Client: My target is citrate lyase holo-[acyl-carrier protein] synthase from Bacillota, possibly just one domain of it: MEELQVDNKLLKIILDSREARAEKQREILKNFPYTLISFTLNIPGAKKNSDLYSKIHEVGMEAILKSLYDSNKRIYYIKTYNYSTGPEGFISVDMDPLEAKKMMVKLEDMHELGRIFDVDVFDKNHNQINRSMLNLETRKCLICEKEARYCIRNRSHTYEALIERIEEIAHKYFSGKERL

The starting design is a 74-residue minibinder: MKELRRIVRGSKTVKQLIAELRKYAGDNLTVIGAKKDDLAFRVGTDYFFAERATPNRFRIINYSADGNEIDDDQ

How does it sit?

Consultant: The binder lays its strands across a target helix. Its K35, D38, A40 and F49 surround the target's Y69, while I32 rests on L65 and K66, T30 touches E62, and R42 pairs with E58 and E62. Binder Y47 and Y63 reach I78 on a neighboring target strand. These structures, and every effect on binding we discuss, are a model's plausible estimates rather than measurements.

Client: The first trial is I61M, on the binder's fourth strand, where isoleucine has no lasting contact with the target. What happens?

Consultant: It is predicted to destabilize the complex. Methionine only grazes target R74, while binder Y63 loses its hold on I78 and T30 leaves E62. Those indirect losses may be the cost.

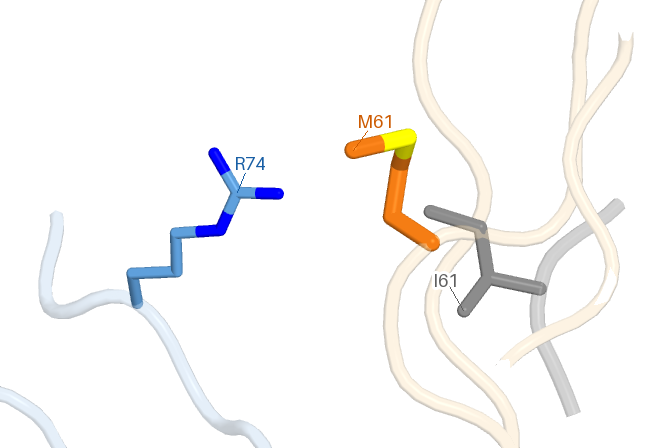
Mutation I61M near target R74, with the old side chain gray, the new one orange and target residues blue. In every panel, a dashed line is a polar contact in that particular model; some don't hold up in repeat predictions, and the text doesn't count them.

Client: What about A40Y, on the second strand? The alanine lies against target Y69.

Consultant: Binding is predicted to diminish. Tyrosine touches target Y69 and I75, but binder F49 loses contact with Y69, suggesting that the big ring crowds its neighbor.

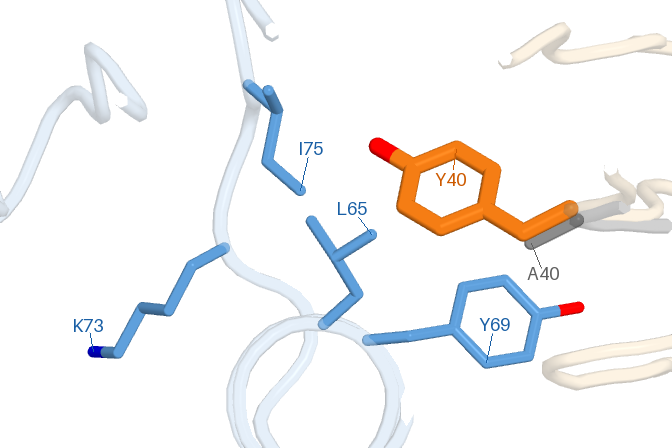
Mutation A40Y with target L65, Y69, K73 and I75.

Client: Binder F49, on the third strand, also leans on Y69. How does F49W fare?

Consultant: Predicted binding is essentially unchanged, so the mutation is dropped. Tryptophan keeps target Y69 and adds I75, but binder Y63 loses its backbone hydrogen bond to I78, perhaps cancelling the gain.

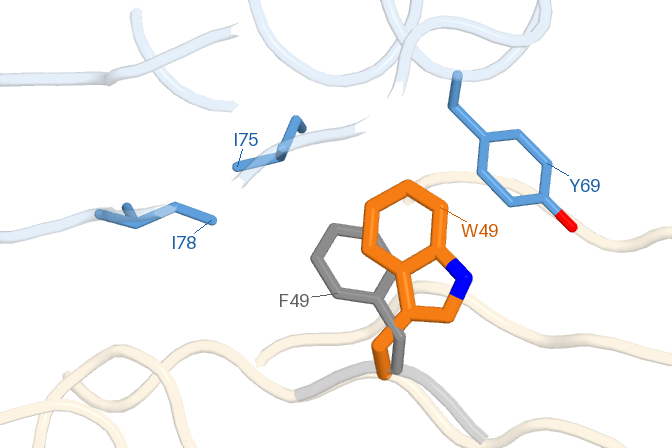
Mutation F49W with target Y69, I75 and I78.

Client: K35L changes a loop lysine that lies along target Y69 and hydrogen-bonds to both it and N72. What follows?

Consultant: It is predicted to destabilize the complex severely. The model cannot place the leucine reliably, so its contacts are unknown. Its side chain cannot form hydrogen bonds, which may leave this loop unanchored.

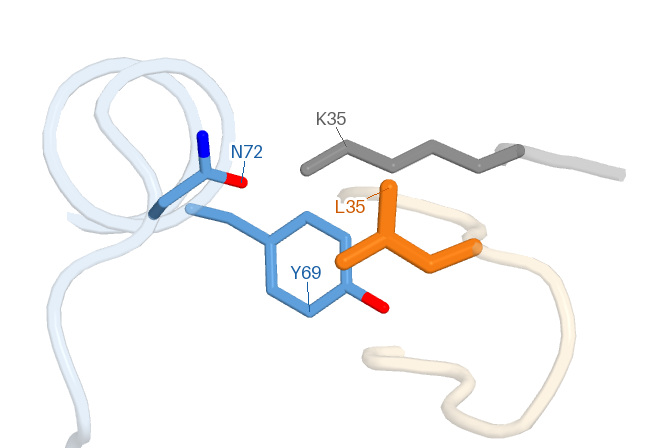
Mutation K35L with target Y69 and N72.

Client: And R42Q? This second-strand arginine forms salt bridges with target E58 and E62.

Consultant: The mutation is predicted to diminish binding, so the starting design remains the best design so far. Neutral glutamine finds no lasting partner, and the lost charge pairing plausibly matters in this version of the binder.

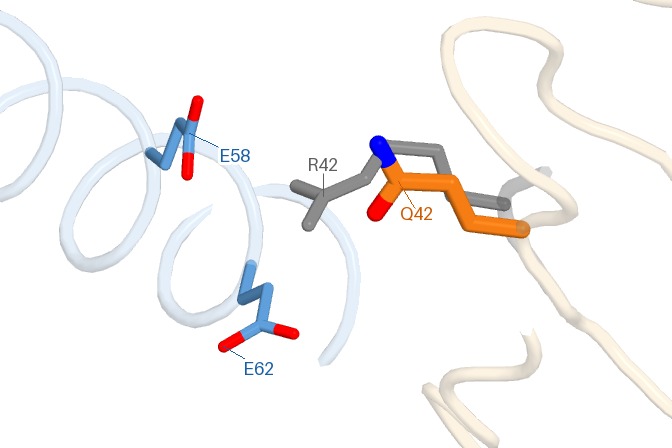
Mutation R42Q with target E58 and E62.

Client: What does A65N do, at a loop position with no regular target contact?

Consultant: It is predicted to stabilize the complex and is carried forward. Asparagine has no regular partner either. Elsewhere, binder Y47 gains target M61, and Y63 loses its backbone bond to I78. These contacts don't explain the improvement.

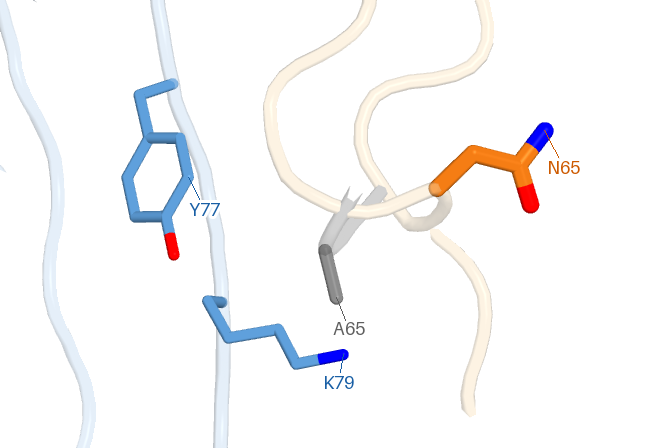
Mutation A65N with target Y77 and K79.

Client: In that design, binder Y63 touches target I75, Y76 and I78 and hydrogen-bonds to the I75 backbone. What about Y63L?

Consultant: The prediction is a boost in binding, making this the best design so far. Leucine touches the same residues and restores the backbone bond with I78. Binder S64 also bonds to the I78 backbone, and binder E51 forms a salt bridge with R74. The smaller side chain probably lets the loop settle against the target strand.

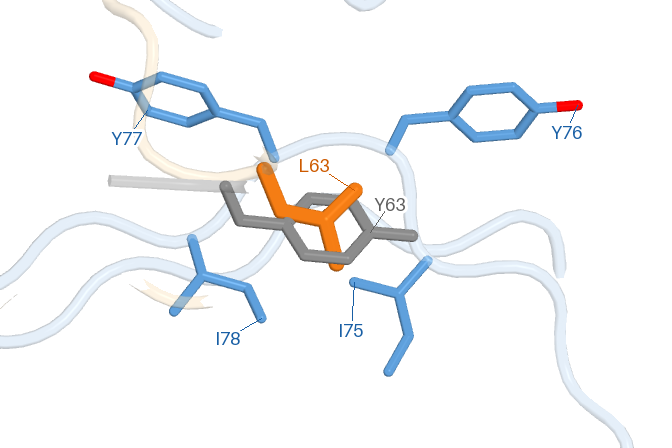
Mutation Y63L with target I75, Y76, Y77 and I78.

Client: A40L returns to the alanine facing target Y69. How does it compare?

Consultant: Leucine is predicted to stabilize the complex, and A40L joins A65N and Y63L. Its partner is still Y69. It may fill the space beside that ring better than alanine, without displacing binder F49 as tyrosine appears to.

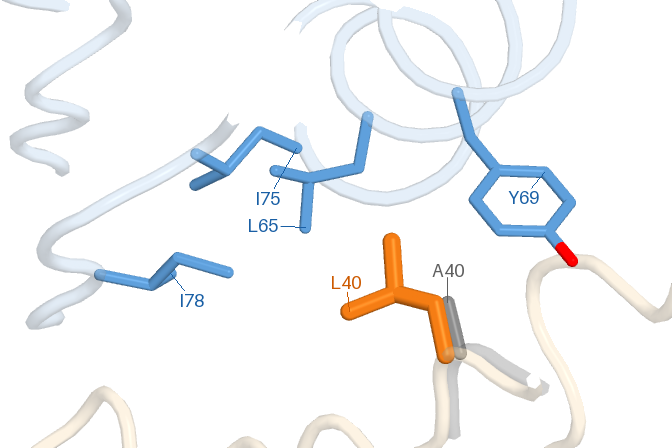
Mutation A40L with target L65, Y69, I75 and I78.

Client: Next is L29F, on the first strand, where leucine makes no sustained target contact.

Consultant: Predicted stability stays about level, and leucine remains. Phenylalanine doesn't engage the target either, so its extra surface presumably goes unused.

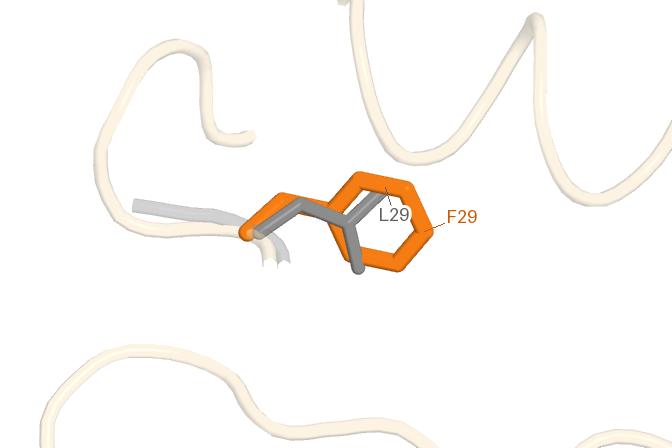
Mutation L29F, with no target residue near enough to draw.

Client: What about R42L? Here the arginine rests against target E58 and still pairs with E58 and E62.

Consultant: Little change in binding is predicted, and arginine stays. Leucine gives up the salt bridges without replacing them, so they appear dispensable here. The contacts don't explain why glutamine fares worse, though that trial starts from a different design.

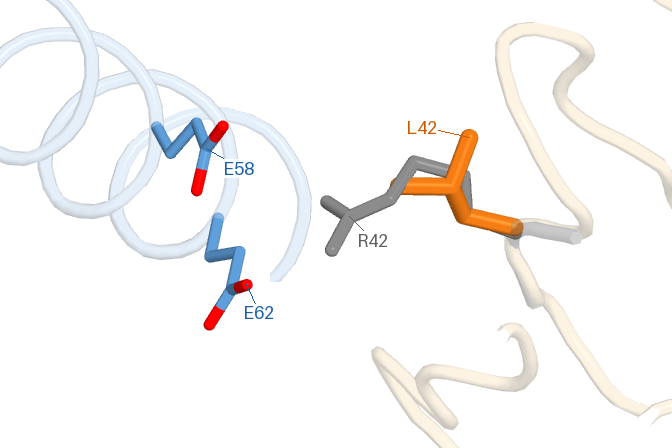
Mutation R42L with target E58 and E62.

Client: Binder D38, on the second strand, touches target Y69 and hydrogen-bonds to it through backbone and side chain. What does D38H do?

Consultant: The complex is predicted to be about as stable, so aspartate is kept. Histidine makes the same kinds of contact, and binder K35 adds a bond to the target's D70 backbone. Either polar residue seems able to serve Y69.

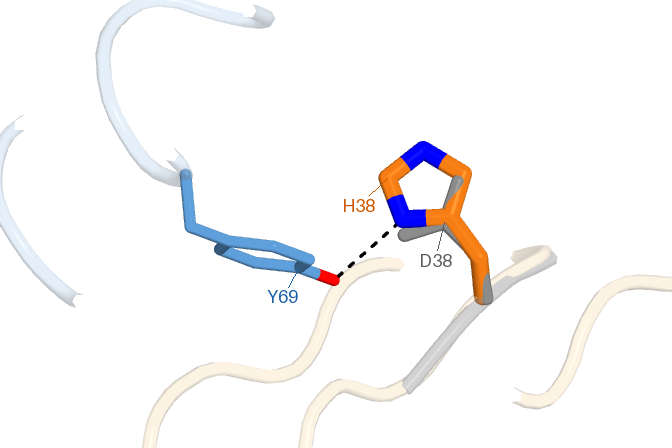
Mutation D38H with target Y69.

Client: And F49Y, which adds a hydroxyl to the ring resting on target Y69?

Consultant: It has no clear effect on predicted binding and isn't retained. Tyrosine only brushes Y69. Together with the tryptophan result, this suggests that the exact fit of this ring matters little.

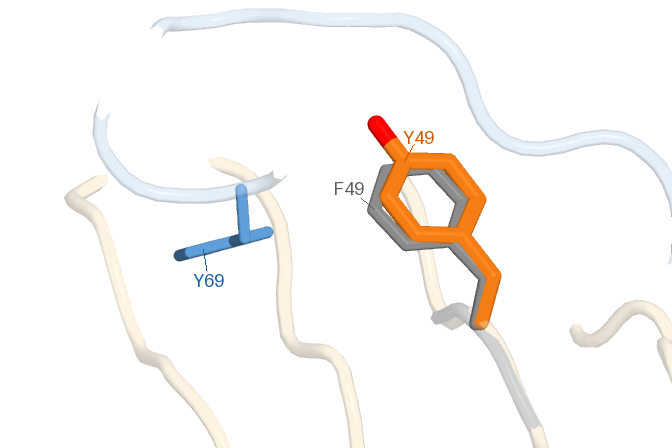
Mutation F49Y with target Y69.

Client: In the binder's loop, D66 hydrogen-bonds to target Y77 and, through its backbone, to N31. How does D66W do?

Consultant: Modelled binding holds roughly steady, and D66 stays. Tryptophan spreads over target E27, I28, N31 and Y77, apparently trading hydrogen bonds for packing of similar worth.

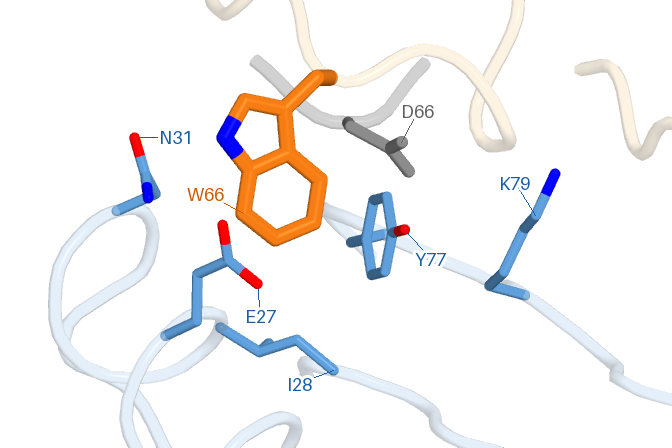
Mutation D66W with target E27, I28, N31, Y77 and K79.

Client: Y47K replaces a third-strand tyrosine that sits against target L65 and I78. What is the result?

Consultant: Binding is predicted to diminish sharply, so tyrosine stays. Lysine still reaches both residues, but it puts a slim, charged side chain on a hydrophobic patch. It probably covers that patch less well and pays a penalty for shedding water.

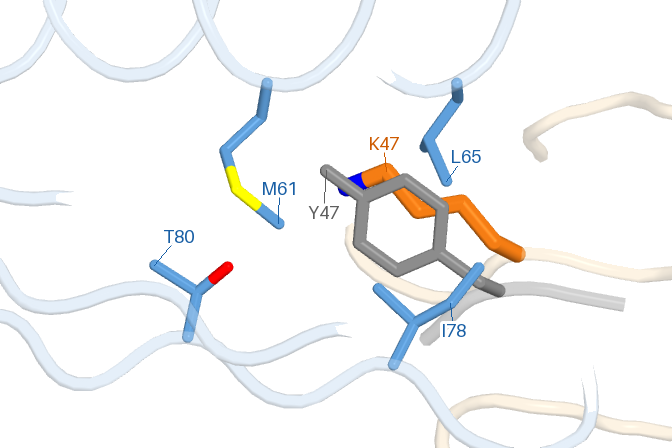
Mutation Y47K with target M61, L65, I78 and T80.

Client: What if R42H replaces the arginine bridging target E58 and E62?

Consultant: The predicted effect is about neutral, and the best design so far stands. Histidine hydrogen-bonds to E62, while binder T30 and L40 gain contact with target E62 and L65, respectively. Again, this design seems to manage without those salt bridges.

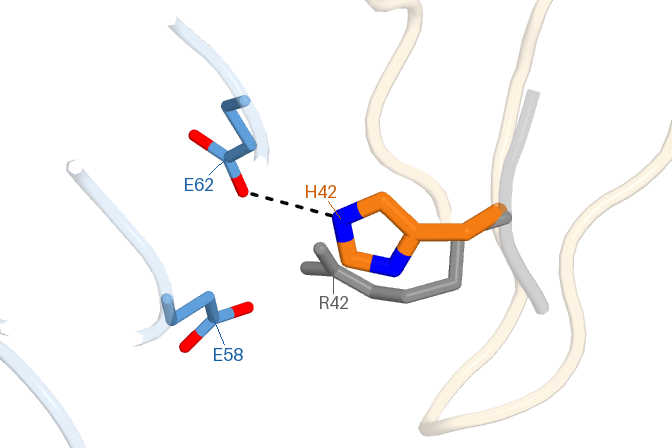
Mutation R42H with target E58 and E62.

Client: Binder N65 now skims target F32 and Y77. What about N65Y?

Consultant: Computed stability hardly moves, so asparagine remains. Tyrosine meets the same residues just as lightly, probably too lightly for its ring to contribute.

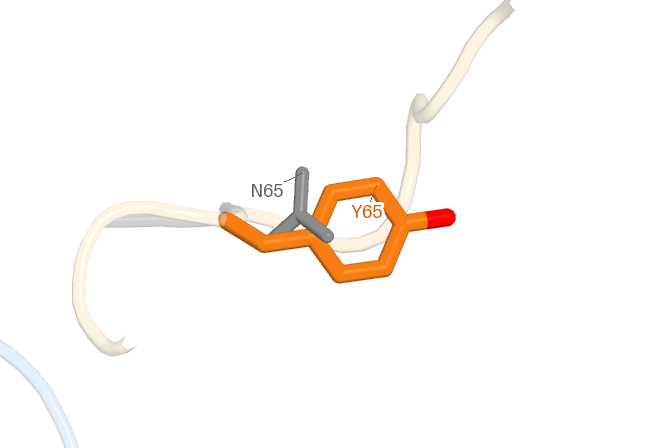
Mutation N65Y, with no target residue near enough to draw.

Client: And L63Y? The leucine nestles against target I75, Y76 and I78 and shares a backbone hydrogen bond with I78.

Consultant: Restoring tyrosine is predicted to destabilize the complex. It only grazes Y76 and I78, and the bonds from binder positions 63 and 64 to the I78 backbone disappear. That supports the idea that leucine seats this loop better.

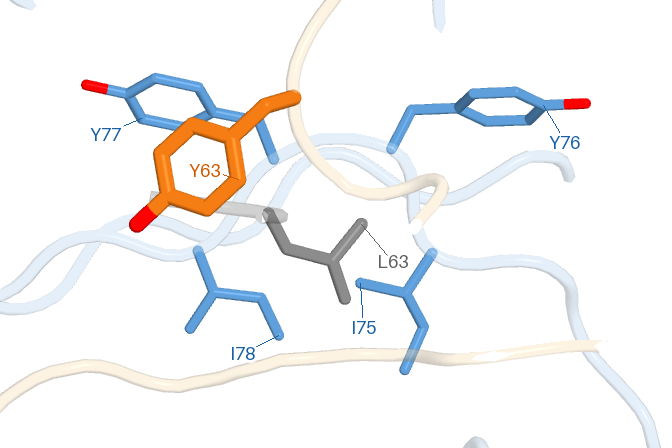
Mutation L63Y with target I75, Y76, Y77 and I78.

Client: Which design is best overall?

Consultant: The one carrying A40L, Y63L and A65N: MKELRRIVRGSKTVKQLIAELRKYAGDNLTVIGAKKDDLLFRVGTDYFFAERATPNRFRIINLSNDGNEIDDDQ

Together, these mutations are predicted to boost binding greatly over the start, and the interface is modelled with confidence.

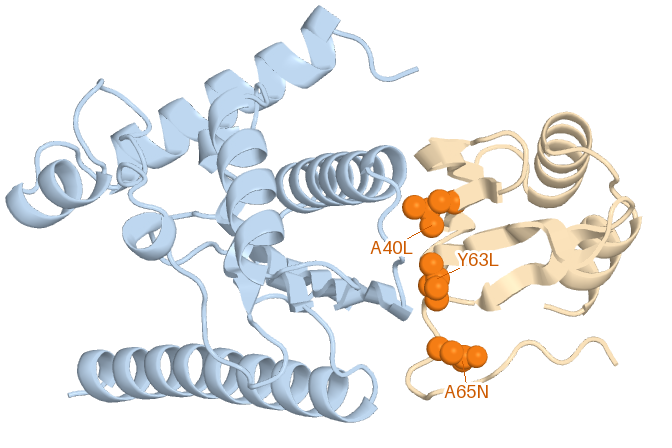
The whole final complex, with the target pale blue, the binder pale orange and the side chains of A40L, Y63L and A65N as orange spheres.

Client: So what does this target want from a binder?

Consultant: The predictions favor surrounding target Y69 with both hydrogen bonds and hydrophobic packing. On the binder, that means lysine at 35, a hydrogen-bonding residue such as aspartate or histidine at 38, and leucine at 40, while phenylalanine, tyrosine and tryptophan fare alike at 49. They also favor tyrosine at 47 over target L65 and I78, and leucine at 63, where the loop bonds to the target strand's backbone. Asparagine at binder position 65 beats alanine for unclear reasons, and tyrosine does about as well.

The mutations most worth avoiding are K35L, which removes a polar anchor, and Y47K, which puts charge on the hydrophobic patch. The predictions also disfavor tyrosine at 40 or 63, methionine at 61 and, at least in the starting design, glutamine at 42, although the improved design tolerates leucine or histidine there. Larger rings at binder positions 29, 65 and 66 bring no predicted gain, so fit appears to count for more than bulk.